# Reading the interface between a minibinder and a Pseudomonas protease inhibitor

Target, an AprI/Inh family metalloprotease inhibitor from Pseudomonas: MLLAFGVSGVAMADSQVLPRASEVAGRWQAKSQAGANCSFELQEKDRAVLDPQHCLTSILGFVANSWLVQPDGIVIAGAGLAMPMLFSRRDAGRYSARSKAGVTLWIERGDY

Starting design, a 74-residue minibinder: DVVEELVEFFYEEIPDSEIKKEFFEFLNAGLITGSSPEKGFLEFISYLYEKAKKDPKYKRAYKKLMKLIKRNQQ

This is the structural model for those sequences.
């Protein structure tokens, strides 16, 4: 393929293929190494986060209210003094982060 | 305070005055639109990503910011 881009050029091409917010929005599951498991929603409108069980809040340590897709994964931010958390892409629809306490957290695309 | 930490980061790690000014403009715009500072910050991340495609100084700034976010988790 003539498009065997220079290494730097190909890397930028990967960055240009970010999923749209409409493609990422929907139902998700949050899981923690400690056994927590709850559902939440990423909304396309306003890039909002819905956490009706307040379970994601307890897992994250802050009230999540916003999200953004980036090349490395999904950034989740919330109210208060917390730094946004980057959930790094591991597989299709499966992302992970490690909290400051060293607990591994996952968010995964829900089937429902 | 995470906002203060980000302000200090931009003063110490991002030497370009234009990028620092843009950071504060995005935070203020979030407040003006009835959003919160955290939404303004996410919009700034998106802005840096788009500018980084064409401008090496923005690419360096974007990489430093994303490294800070990831490092702060661990």

The site on the target was a set of strands (including N65–Q70, V75, A77, M85 and L86) bordered by loops (including A79–P84). The binder laid helix 3 across the L68 region, while helices 1 and 4 reached target M83. All structures and effects described here came from computation, and none was measured experimentally.

Each variant was made from, and compared with, the current lead, initially the starting design. Substitutions always refer to the binder.

## Variant 1: E5R and E38R

This pair was predicted to bind much more weakly. In helix 3, E38 had hydrogen-bonded to target N65 and the A79 backbone. The longer, positive arginine gave up both for a bond to the target's G78 backbone. In helix 1, R5 brought a like charge near target K100, so either change could have contributed.

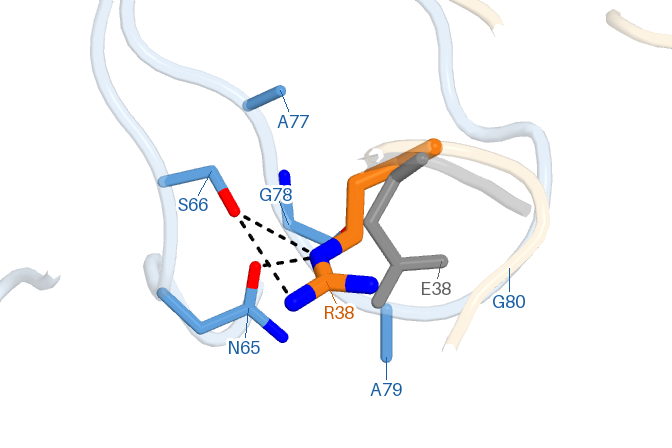
E38R near target N65 and A77–G80, with the old side chain gray, the new one orange and target residues blue. Throughout, dashed lines are the polar contacts of just the one model drawn; the text goes by what most predictions agree on, which may be fewer bonds.

## Variant 2: L42F and Y49R

Predicted affinity fell sharply. In helix 3, L42 had nestled among target S66, W67, L68, V75 and A77, while Y49 rested against target L18 and P71. The variant could not be placed reliably, so crowding by phenylalanine and loss of the tyrosine ring were only possible explanations.

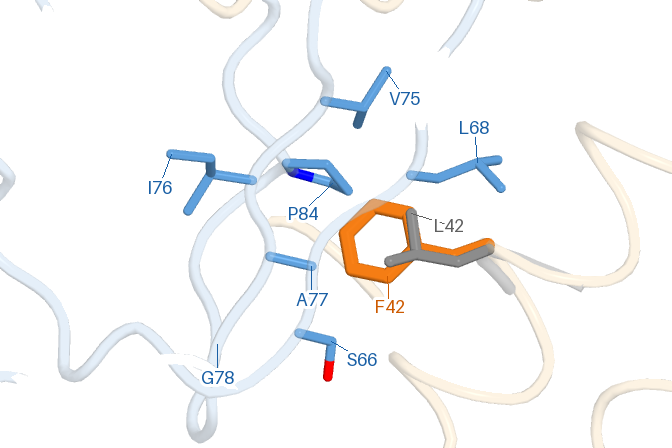
L42F overlaid on the earlier pose, with target S66, L68, V75 and A77.

## Variant 3: F9R, S46Q and N72M

The predicted effect was positive, and this became the current lead. In helix 3, Q46 kept serine's contact with target L68 and added a hydrogen bond to target Q70, plausibly through its longer reach. I45 also picked up target V75. Position 9 had no lasting target contact either way, and M72 only grazed target M83 and K100. The new bond was the most visible explanation, although S46Q was not tested alone.

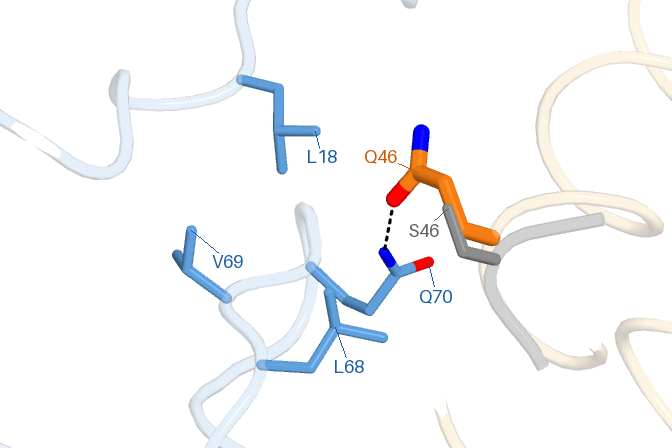
S46Q beside target L18, L68, V69 and Q70.

## Variant 4: E38F, F41Y and K53R

These helix 3 substitutions were expected to hurt badly. Phenylalanine could not reproduce E38's hydrogen bond to target N65 and instead lay along target L81–P84. Y41 still met target P84, and position 53 stayed clear of the interface. Losing the polar attachment at 38 seemed the likeliest cost.

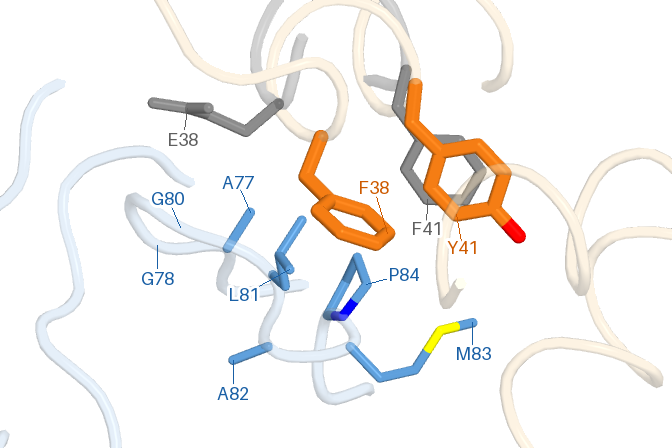
E38F and F41Y by target A77, G78 and G80–P84.

## Variant 5: F41Y, Y49E and Q73F

Binding was predicted to be far weaker, and the model gave no dependable arrangement. Q73, in helix 4, had touched target M85 and hydrogen-bonded to the target's L86 backbone, a bond that a phenylalanine side chain cannot make. Glutamate at 49 also replaced a ring with a charge where the lead had met nonpolar target L18 and P71. The share due to F41Y was unknown.

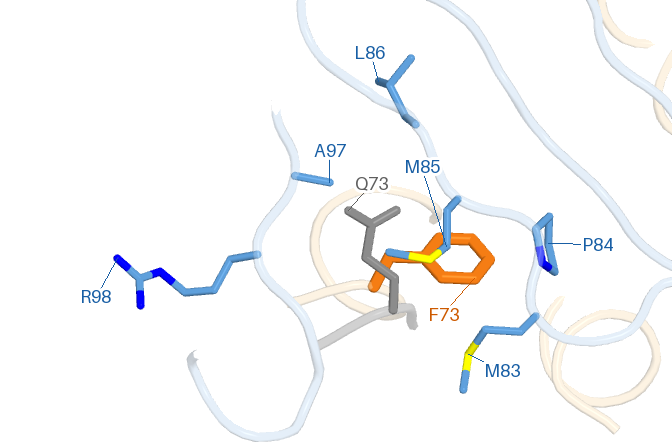
Q73F overlaid on the earlier pose, near target M83–L86, A97 and R98.

## Variant 6: V2S, I69P and M72L

The predicted effect was strongly negative. All three original residues had only brushed the target, around its L81–L86 stretch, so their contacts explained little. Proline lacks the backbone NH that a helix needs and may have distorted helix 4, but the complex was too uncertain to tell.

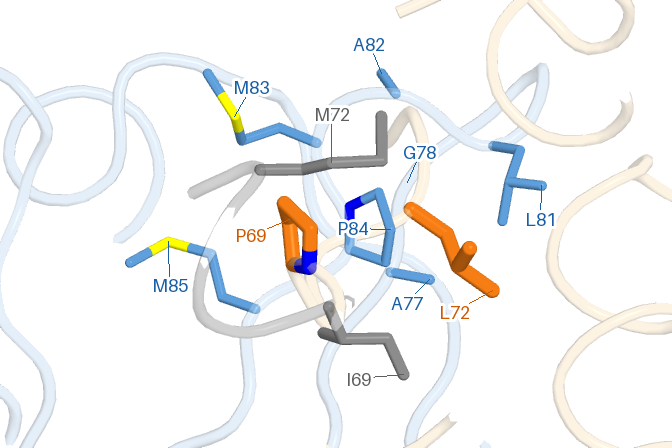
I69P and M72L overlaid on the earlier pose, facing target L81–M85.

## Variant 7: K70L and Q73M

Here predicted affinity dropped steeply, with no trustworthy binding geometry. In helix 4, K70 had leaned on target L86, and Q73 had bonded to that residue's backbone. Methionine has roughly glutamine's length but lacks its amide, so making this patch greasier may have sacrificed a useful polar interaction.

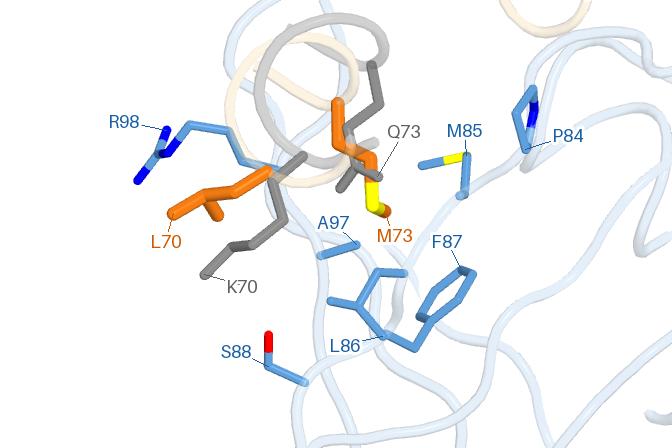
Q73M and K70L overlaid on the earlier pose, around target P84–S88.

## Variant 8: L42M and K70D

This combination was expected to hurt considerably, and its position on the target was unresolved. Flexible methionine may have fitted target L68 and V75 less snugly than branched leucine. Aspartate also removed the long aliphatic stem with which K70 could lie against target L86.

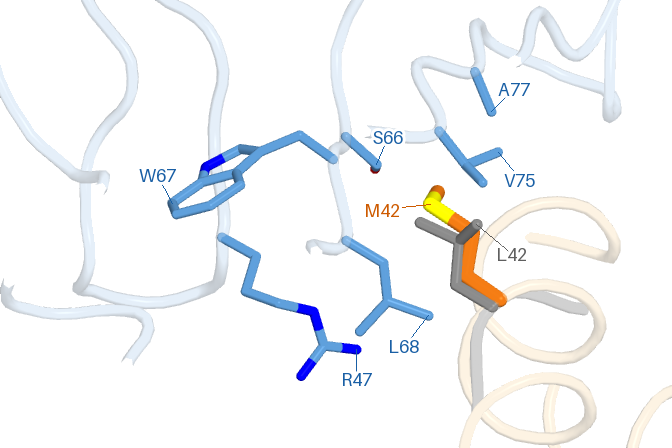
L42M overlaid on the earlier pose, among target R47, S66–L68, V75 and A77.

## Variant 9: F41W, K53R and I69L

The variant was predicted to bind far more weakly. W41 retained contact with target P84, L69 remained marginal, and R53 even gained a salt bridge to target D14. I45 lost target V75, perhaps because the larger ring at 41 shifted helix 3, but the contacts did not account for so large a drop.

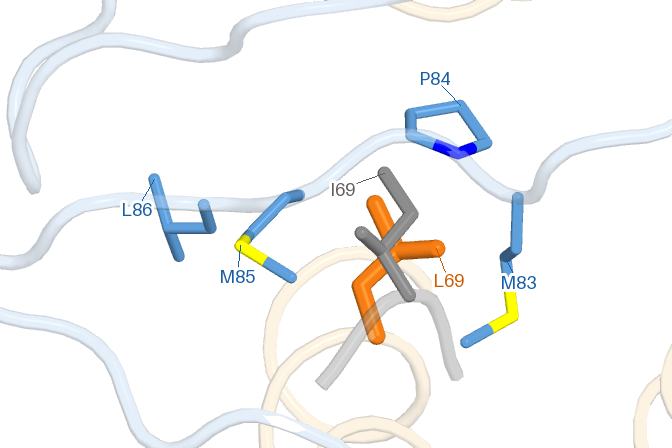
I69L next to target M83–L86.

## Variant 10: K39D and Y49W

A large fall in predicted affinity followed. In helix 3, D39 kept lysine's hydrogen bond to target S66 and traded a bond to the target's D46 backbone for a salt bridge with target R47. W49 touched target P71 but no longer L18, and I45 again lost target V75. The new charge pair apparently did not make up for what was lost.

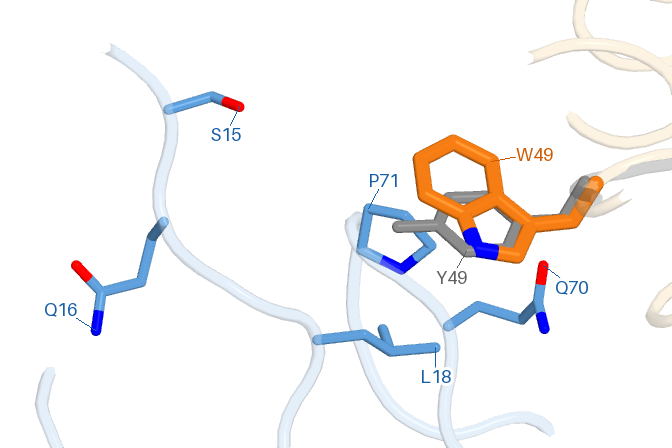
Y49W with target S15, Q16, L18, Q70 and P71.

## Variant 11: E13L, E38Q and F41Y

The predicted effect was heavily negative. Despite its similar shape, neutral Q38 lost glutamate's bond to target N65 and merely skimmed target G78–G80. Y41 stayed against target P84, and position 13 in helix 1 had no stable contact before or after. This again suggested a role for the carboxylate, though F41Y could also have mattered.

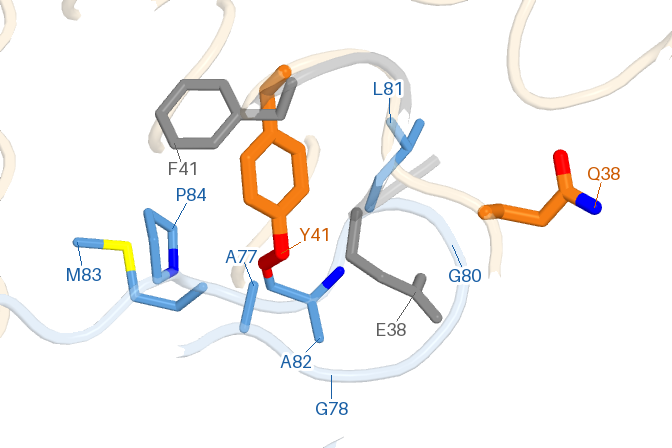
E38Q and F41Y near target A77, G78 and G80–P84, with the old binder overlaid on the new pose.

## Variant 12: K53L, I69A and Q73D

Much weaker binding was predicted, and no convincing complex emerged. K53 had made no persistent contact, and I69 only light ones with target P84 and L86. Aspartate at 73 was the more obvious suspect, since it is shorter than glutamine and cannot normally donate a side-chain hydrogen bond to the target's L86 backbone.

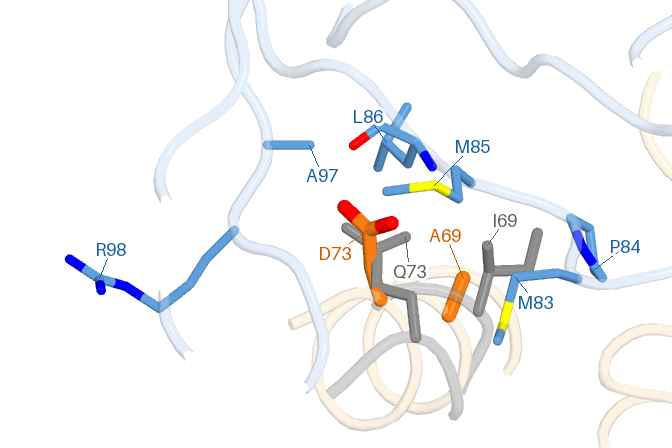
Q73D and I69A overlaid on the earlier pose, by target M83–L86, A97 and R98.

## Variant 13: F41K and Q74W

Predicted affinity fell, though less steeply. K41 exchanged the ring's contact with target P84 for hydrogen bonds to the backbone of target G78, G80 and A82. At the binder's C-terminus, W74 settled against target S99 and K100, where glutamine had hardly touched. Confining a lysine at the interface costs hydration and flexibility, which may have outweighed these gains.

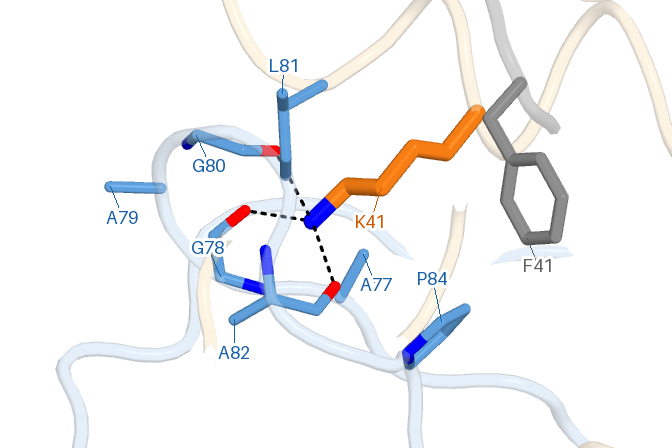
F41K beside target A77–A82 and P84.

## Variant 14: E38R and M66G

These substitutions were expected to hurt severely, and the docking was unreliable. Besides removing the glutamate that bonded to target N65, they stripped away M66, which had lain against target Q70 and L86. Glycine could also have loosened helix 4.

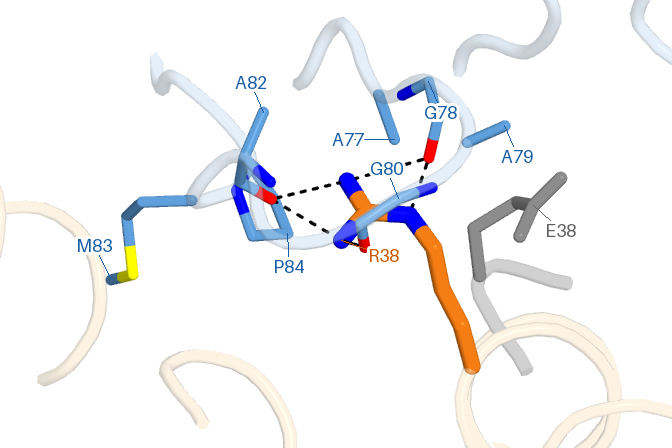
E38R near target A77–G80 and A82–P84.

## Variant 15: E38R and Q46R

Again the predicted effect was large and negative. Both replaced residues had hydrogen-bonded to the target, E38 to its N65 and Q46 to its Q70. Two bulky cations may have suited neither spot, but the modelled complex was too doubtful to show how.

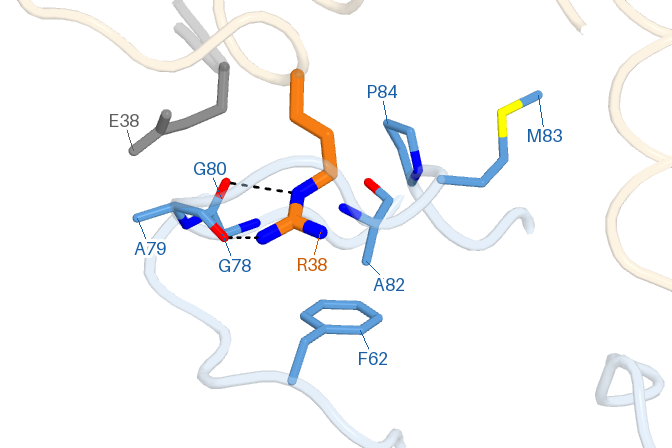
E38R with target F62, G78–G80 and A82–P84.

## Variant 16: V3Y and Y11N

This helix 1 pair was predicted to bind more tightly and became the current lead. V3 had touched target L81, whereas the larger Y3 reached target P84, joining F41. Aromatic rings often stack well against proline, making that a reasonable explanation. Position 11 had no regular target contact either way, though an indirect contribution remained possible.

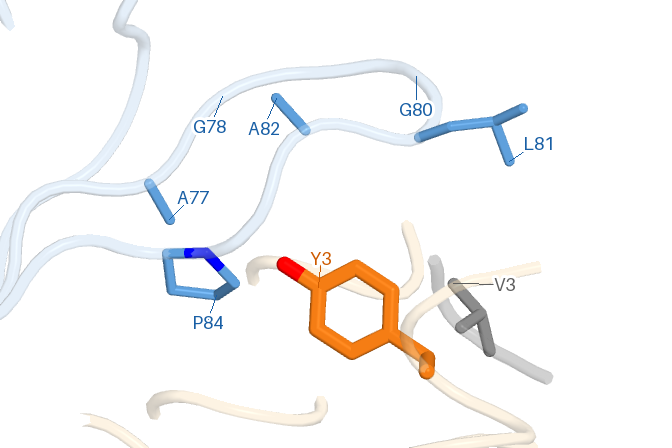
V3Y by target A77, G78, G80–A82 and P84.

## Variant 17: Y3A and E38Q

Predicted affinity fell a long way. Alanine at 3 no longer reached target P84. Q38 moved toward that proline and bonded to the target's G80 backbone, abandoning glutamate's bonds to target N65 and A79. The costs of the two changes could not be separated.

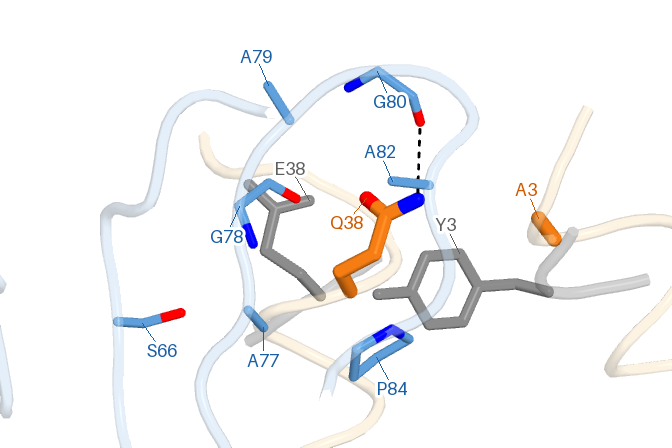
E38Q and Y3A around target S66, A77–G80, A82 and P84.

## Variant 18: V2E and E38L

The pair was expected to hurt, though not drastically. In helix 1, E2 kept valine's contact with target M83 and added a salt bridge to target K100. L38 touched target G78 and P84 but could not make glutamate's hydrogen bonds. The salt bridge may have partly cushioned that loss.

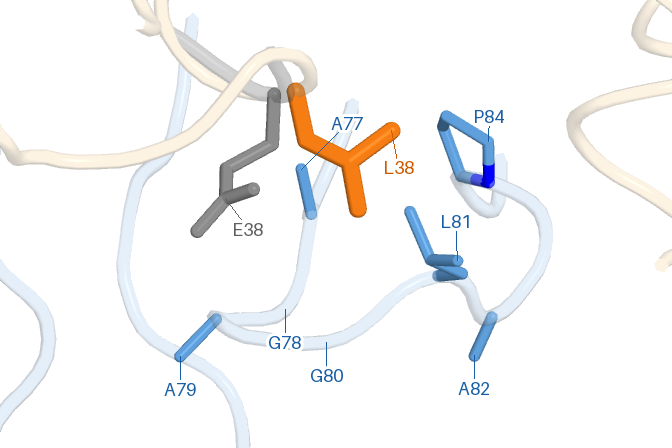
E38L beside target A77–A82 and P84.

## The final design and what the target wants

Variant 16 was the best overall, carrying V3Y, F9R, Y11N, S46Q and N72M. It was predicted to bind much more tightly than the starting design, with a confidently modelled interface.

Final sequence: DVYEELVERFNEEIPDSEIKKEFFEFLNAGLITGSSPEKGFLEFIQYLYEKAKKDPKYKRAYKKLMKLIKRMQQ

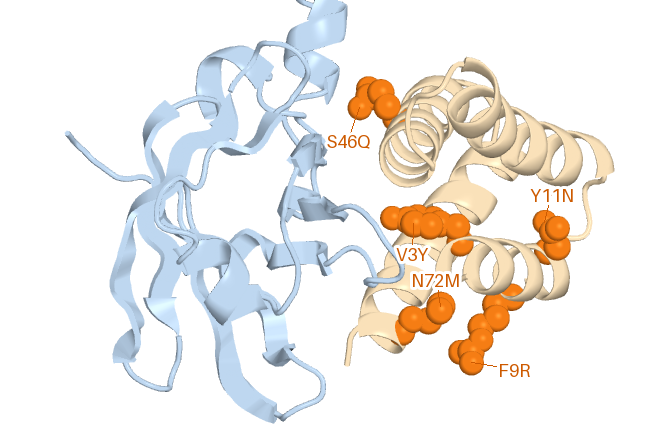
The final complex, with the target pale blue, the binder pale orange and side chains that differ from the start as orange spheres.

The predictions favored a nonpolar center, with binder L42 and I45 over target L68 and binder Y49 against target L18 and P71. Binder F41 and Y3 supplied aromatic rings for target P84, while V2, L6, I69 and M72 gathered around target M83. Binder M66 covered target Q70 and L86.

Around that center, they favored well-placed polar groups: binder E38 for target N65 and the A79 backbone, Q46 and Y62 for target Q70, and Q73 for the target's L86 backbone.

Every variant that replaced binder E38, F41, L42, Y49 or Q73 had lower predicted affinity, although each carried other substitutions too. The predictions also argued against proline or glycine in helix 4, and against giving up established contacts for a new salt bridge.